Q: A phenylalanine sits on a strand of the target, in a patch that mixes hydrophobic residues with lysines. The protein is an archaeal inosine-5'-monophosphate dehydrogenase, possibly a single domain of it, and the binder is a nanobody.

The target sequence is: METGVKAGDCMRRSLVTISEDASMYEAARVMTEAKVGGLLVTDSKKKIYAIMTDDDIVRKAVATKKMDLKVKDIASKPLVGVSASADINEAAKLMGQKNIKRLAVFDAGKIVGIMSERDIVRISPSLYDLIAEKEHLKQ

The starting binder is: QVQLAESGGGLVQPGGSLRLSCSASGGSDDFLGEGWYRQAPGKQRELVASIFNIEVVGTNYADSVKGRFTISRDNVEKRVYLEMNNLKPEDTAVYYCNANDNEDDYWGQGTQVTVSS

Co-folded model of the target and the binder:
Amino acid sequence: METGVKAGDCMRRSLVTISEDASMYEAARVMTEAKVGGLLVTDSKKKIYAIMTDDDIVRKAVATKKMDLKVKDIASKPLVGVSASADINEAAKLMGQKNIKRLAVFDAGKIVGIMSERDIVRISPSLYDLIAEKEHLKQ
Amino acid sequence: QVQLAESGGGLVQPGGSLRLSCSASGGSDDFLGEGWYRQAPGKQRELVASIFNIEVVGTNYADSVKGRFTISRDNVEKRVYLEMNNLKPEDTAVYYCNANDNEDDYWGQGTQVTVSS
Repeated sequence: METGVKAGDCMRRSLVTISEDASMYEAARVMTEAKVGGLLVTDSKKKIYAIMTDDDIVRKAVATKKMDLKVKDIASKPLVGVSASADINEAAKLMGQKNIKRLAVFDAGKIVGIMSERDIVRISPSLYDLIAEKEHLKQ
Repeated sequence: QVQLAESGGGLVQPGGSLRLSCSASGGSDDFLGEGWYRQAPGKQRELVASIFNIEVVGTNYADSVKGRFTISRDNVEKRVYLEMNNLKPEDTAVYYCNANDNEDDYWGQGTQVTVSS
């Protein structure tokens, strides 16, 4: 079931990053200023290795009263992605299988963007069902 | 300092096969992706194949090599391979290994592949 729409055609191209040593407060500020719900996490060598989301902050730090955690303590691992040339139905399937709502998008071995569930649903609302079947596919 | 080294190039007849190998030295193995590029005389360097060091759906091959070339990685030996089958004269080029950590690109010195009858 191909849509004909590539991941690279609907991704967010601006790479907004955060240091793994940053505080939850700084991460939330960067998300707010950049108007994004997910950040690419960098290590001390500025290598991107993870994604952290606003949902991570809410569920893992705020709700548990652990605001002294660093980005590295709550960021999702391992980093999961799709090729920019992949059809967005493959991205939706991967999101469902991994129970995630954001993916890194790769082209020629480099991260070139981030794609969210919202980006996919905006283009093809029917793919929401593939994402929503995640519990069935995880087993 | 990261250093990449290619091997496996050479002269081969049309329809033949070659296997290119790329190794990395200098203490880094934290690349996000690796790949092969080629440059024929008078042309721009072009992507041939890329592979990712993390879980990524899809691989990236140039249309001209799909079905004939295969990229693979040995994570234990830290080597990237390019299996080239059914080679054609148009595949003649210098082939370069590339690695990327999303801040810097690293390049090998290149290995010549010549396909001639």

What kind of evidence is there?

A: Every structure and binding outcome here comes from prediction, not measurement. Numbering runs sequentially along each chain, with no antibody scheme. The starting binder is the current lead, though it has no reliable modelled position on the target.

Q: The first trial is V56H, in the binder's CDR2, where the valine has no assignable contacts. Is binding tighter or looser?

A: Looser, by the prediction. The larger, more polar histidine gives no reliable pose either, so contacts cannot explain the drop.

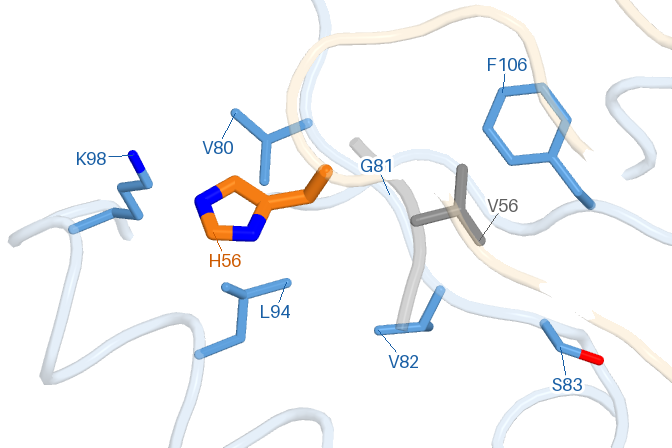
V56H near target G81, V82 and F106, with the old side chain gray, the new one orange and target residues blue. In every panel, a dashed line is a polar contact in that particular model; the description keeps to bonds found in a majority of the models.

Q: D30A+F31R+N102K changes CDR1 and CDR3 residues with no known partners. A gain or a loss?

A: A predicted loss, and the binder remains unplaced. Added positive charge may suit a lysine-rich patch poorly, but the substitutions cannot be judged separately.

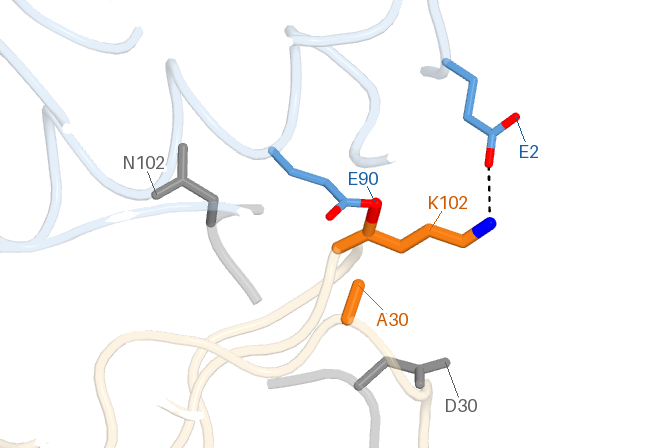
N102K and D30A with target E2 and E90, the old binder laid onto the new pose.

Q: Verdict on F31I alone, at that same CDR1 position?

A: Detrimental in the model. Trading the aromatic ring for a branched aliphatic side chain leaves the pose uncertain and the cause unclear.

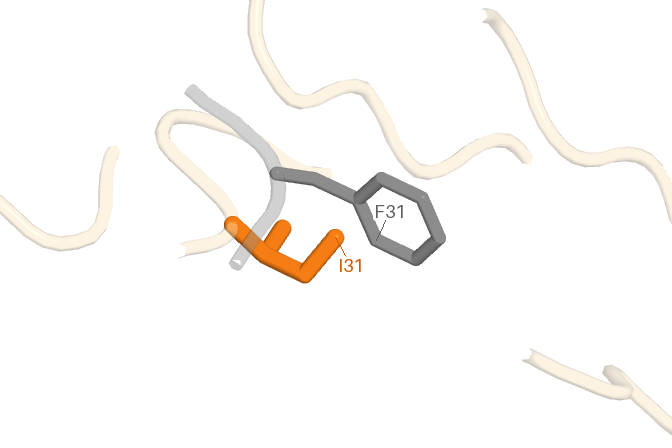
F31I, with no target residue close enough to draw.

Q: V57G removes a CDR2 side chain with no established contacts. Does it outperform the current lead?

A: No, it is predicted to underperform, again without a dependable pose. Glycine may make the loop too flexible, though no contacts support that guess.

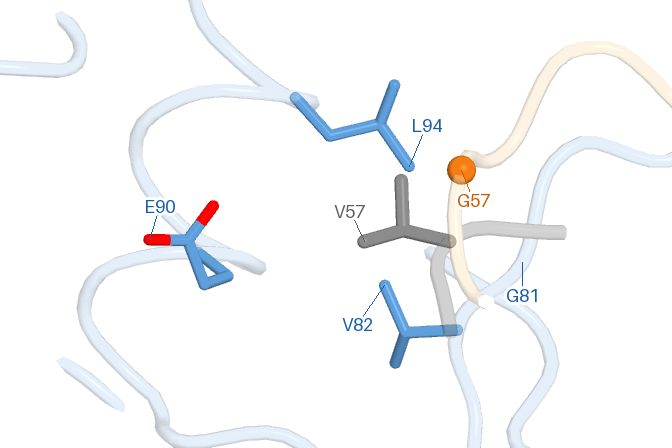
V57G with target G81, V82, E90 and L94.

Q: L32S+T59H+N100D alters a residue in each CDR, none with a known partner. Tighter or looser?

A: Looser, as computed. The variant gives up a hydrophobic side chain and adds an acid, but with no settled pose, no single substitution can be blamed.

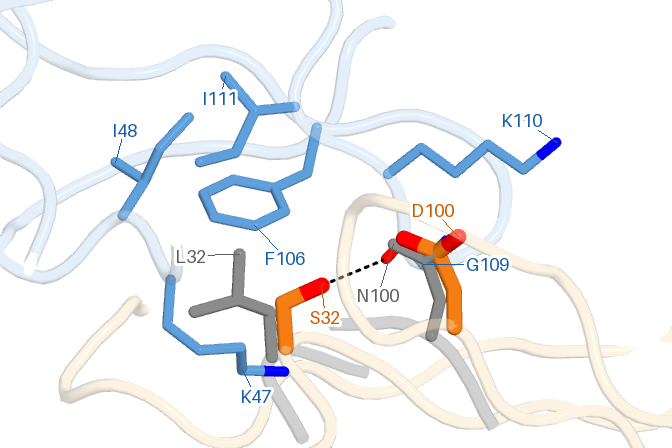
L32S and N100D with target K47, I48, F106, G109, K110 and I111.

Q: D101T removes a charge from CDR3, where the aspartate has no assigned contact. Gain or loss?

A: Seemingly a loss in the prediction, with placement still uncertain. Simply removing this charge does not appear to help. The starting binder remains the current lead.

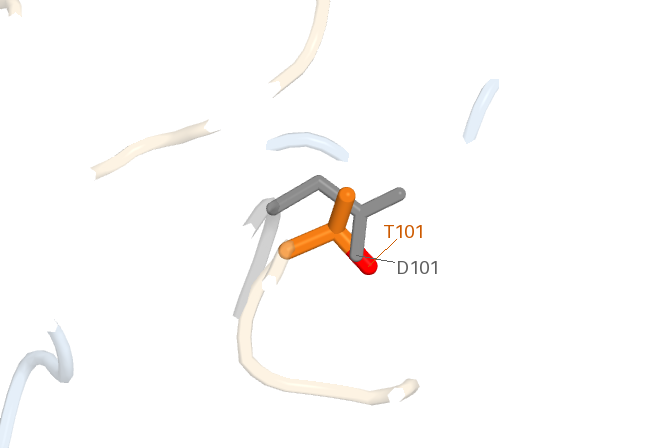
D101T, with no target residue near enough to be shown.

Q: V56N+D101N+N102G changes CDR2 and CDR3 together, again at residues without defined contacts. What is the verdict?

A: Beneficial in the model, and it becomes the current lead, now with a confident pose. Binder N56 rests against target L94. Binder N101 hydrogen-bonds to the backbone of target K45, packs against K46 and K47, and pairs backbone to backbone with I48, which binder G102 only grazes.

Asparagine can donate a side-chain hydrogen bond where aspartate cannot, and glycine may let CDR3 bend into place. Both are inferences, since the substitutions arrive together.

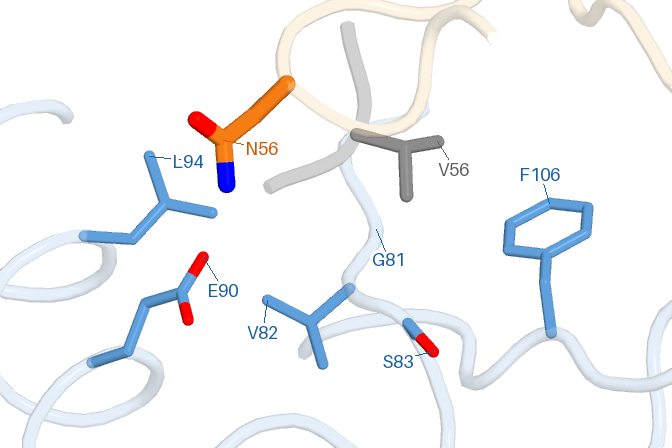
V56N with target G81, V82, S83, E90, L94 and F106.

Q: Next is F52H+N100G+G102A. Binder F52, in CDR2, lies against target F106, G109 and K110. In CDR3, N100 hydrogen-bonds to the backbone of target G109, and G102 brushes target I48. Does this beat the current lead?

A: No, it is predicted to fall far short, and the confident pose disappears. Histidine is a more polar partner for target F106, glycine has no side chain to bond with, and alanine restricts the loop. Any of these could be responsible.

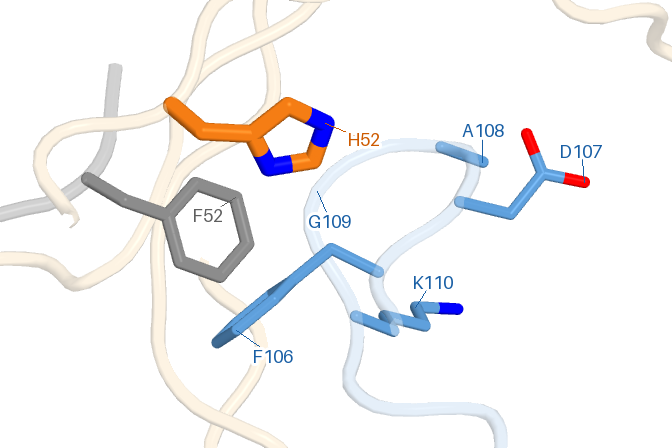
F52H with target F106, D107, A108, G109 and K110.

Q: S50T adds a methyl group in CDR2, where the serine just reaches target G109. Tighter or looser?

A: Looser, according to the model. Binder T50 presses more fully on target G109, while binder F52 loses touch with target K110. Space beside this target loop may be tight enough that extra bulk displaces neighbors.

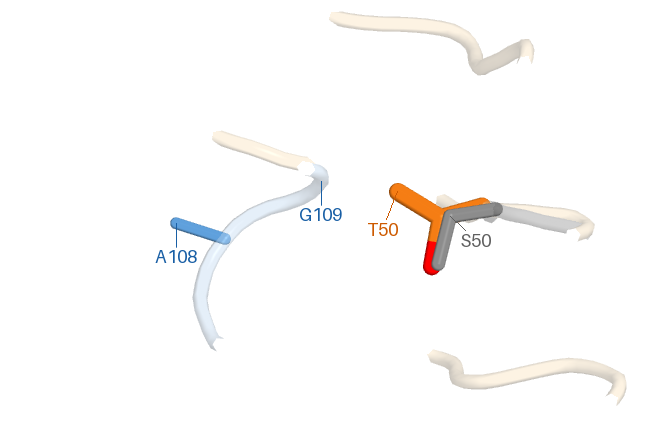
S50T with target A108 and G109.

Q: D30G removes the CDR1 aspartate that forms a salt bridge with target K47. Gain or loss?

A: Seemingly neither: predicted binding is about the same, and the current lead stays. The glycine hardly contacts target K47. Elsewhere, binder E55 gains backbone pairing with target L79 and G81, and binder N56 bonds to the backbone of G81. Either the salt bridge is worth little or these bonds offset its loss.

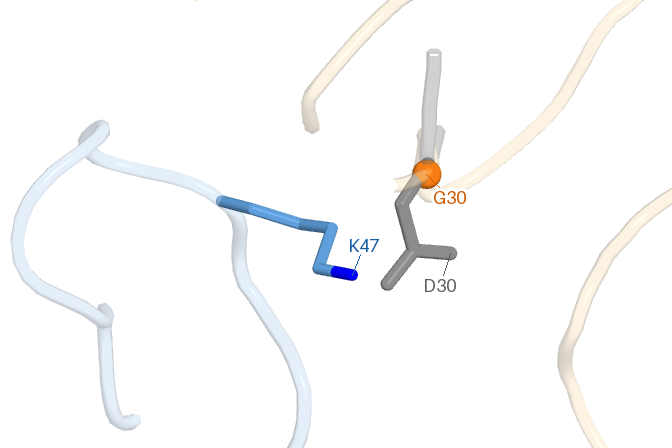
D30G with target K47.

Q: In D30N+I54T+D105K, binder D30 starts with that same bridge. I54, in CDR2, packs against target L79, V80 and F106, while D105, in CDR3, both touches and forms a salt bridge with target K110. Verdict?

A: Strongly detrimental in the prediction, with no trustworthy pose left. Threonine puts a hydroxyl into a hydrophobic patch, and lysine brings like charge toward target K110. These seem likelier causes than D30N, because position 30 tolerates glycine, but this trial isolates none of them.

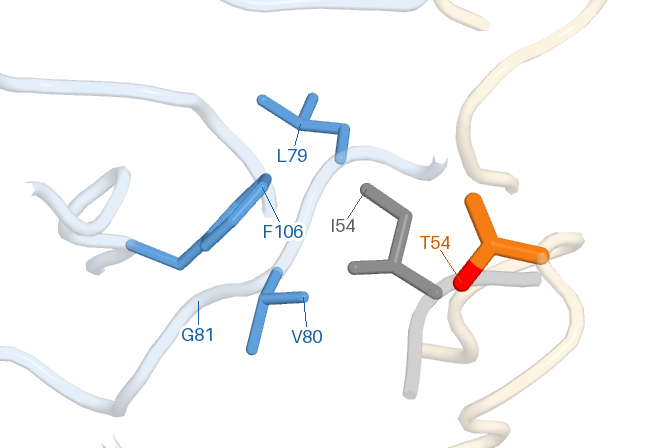
I54T with target L79, V80, G81 and F106, the variant laid onto the earlier design's pose.

Q: D105E lengthens the acid that lies against target K110 and pairs with its charge. Does it outperform the current lead?

A: Yes, it is predicted to, and it is carried forward. Binder E105 keeps the salt bridge but no longer packs against the lysine. The extra methylene may let the charges meet with less strain, though the contacts alone do not explain the gain.

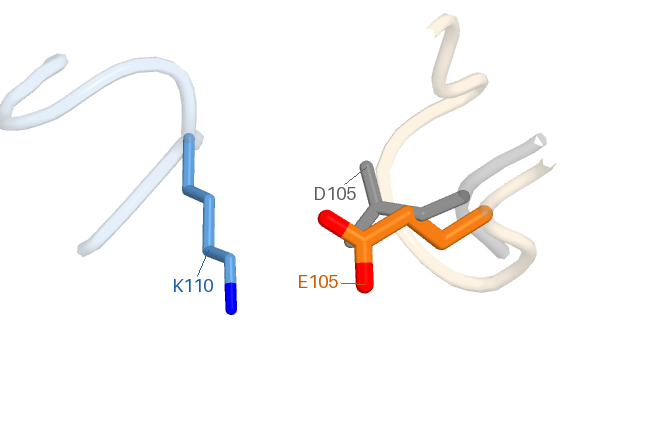
D105E with target K110.

Q: N56V restores the original CDR2 valine in place of the asparagine resting on target L94. Tighter or looser?

A: Much tighter, as predicted, making this the current lead. Binder V56 packs against target G81, V82 and F106, contacts that binder V57 gives up. Binder E55 and V57 both gain backbone pairing with target G81, and framework L47 now meets target G109.

CDR2 appears to shift along the target strand. Valine favors an extended backbone and suits this hydrophobic surface, which also fits the poor result with histidine. The starting binder has V56 yet no reliable pose, so the benefit probably depends on the altered CDR3.

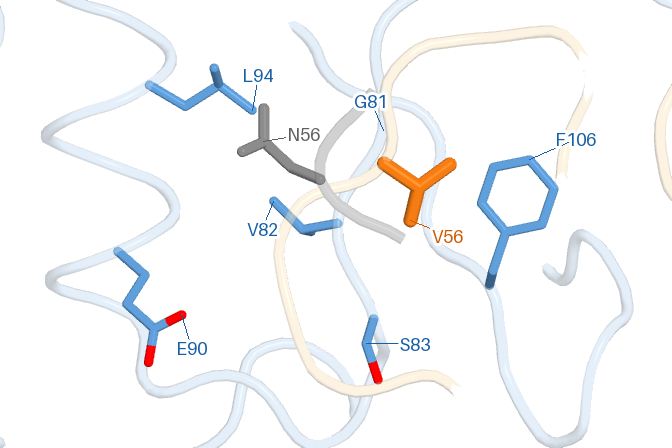
N56V with target G81, V82, S83, E90, L94 and F106.

Q: T59V swaps a hydroxyl for a methyl in CDR2, where the threonine's backbone hydrogen-bonds to target S83. Gain or loss?

A: A computed loss. Binder V59 only skims target S83, and the bond is gone. Valine has the same backbone groups, so the effect is probably indirect, perhaps a small shift once the polar side chain is lost.

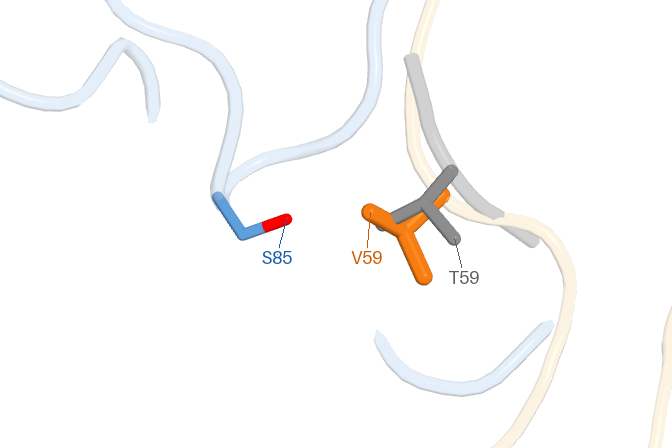
T59V with target S85.

Q: Verdict on S50L, at the CDR2 serine that lightly touches target G109?

A: Highly detrimental in the model, which can no longer place the binder with confidence. Threonine does worse than serine here and leucine far worse, consistent with too little room beside the target loop.

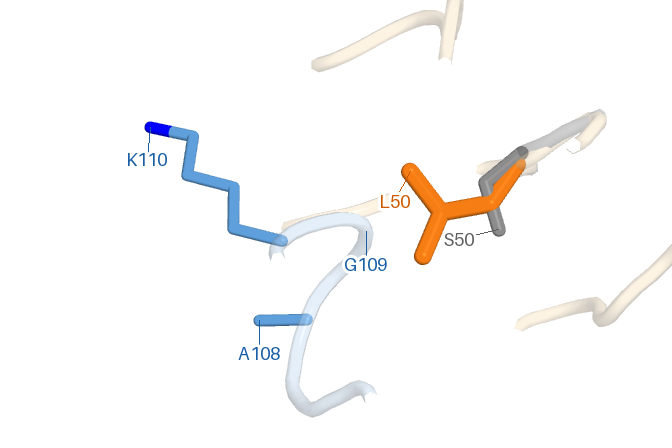
S50L with target A108, G109 and K110, the variant laid onto the earlier design's pose.

Q: Which design is best overall?

A: The one carrying D101N+N102G+D105E, with position 56 back to valine. Its predicted binding is far better than the starting binder's, and its modelled interface is confident.

Its sequence is: QVQLAESGGGLVQPGGSLRLSCSASGGSDDFLGEGWYRQAPGKQRELVASIFNIEVVGTNYADSVKGRFTISRDNVEKRVYLEMNNLKPEDTAVYYCNANNGEDEYWGQGTQVTVSS

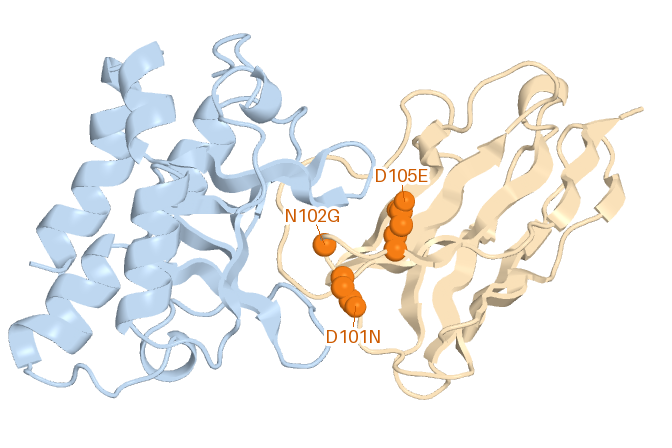
The whole final complex, target pale blue and binder pale orange, with side chains that differ from the start as orange spheres.

Q: What does this target want from a binder?

A: The predictions favor hydrophobic side chains around target F106, supplied by binder L32, F52, I54 and V56, with the clearest evidence for valine at 56. They also favor an extended CDR2, with binder E55, V57 and T59 bonding through their backbones along target G81 to S83. Binder V57 also covers target L94, and E55 forms a salt bridge with target K98.

Around that core, the favored design offers hydrogen bonds to the target's loop backbones: binder Y37 to A108, N100 to G109, and N101 to K45 and I48. Glycine at 102 accompanies N101, though their contributions are not separated. Binder position 105 prefers glutamate to aspartate opposite target K110, while the bridge from binder D30 to target K47 looks dispensable.

The predictions argue against enlarging binder S50, making position 56 polar, or replacing T59 with valine. Less certainly, because the evidence comes from combined substitutions, they disfavor polar residues at 52 and 54 and positive charge facing the target's lysines.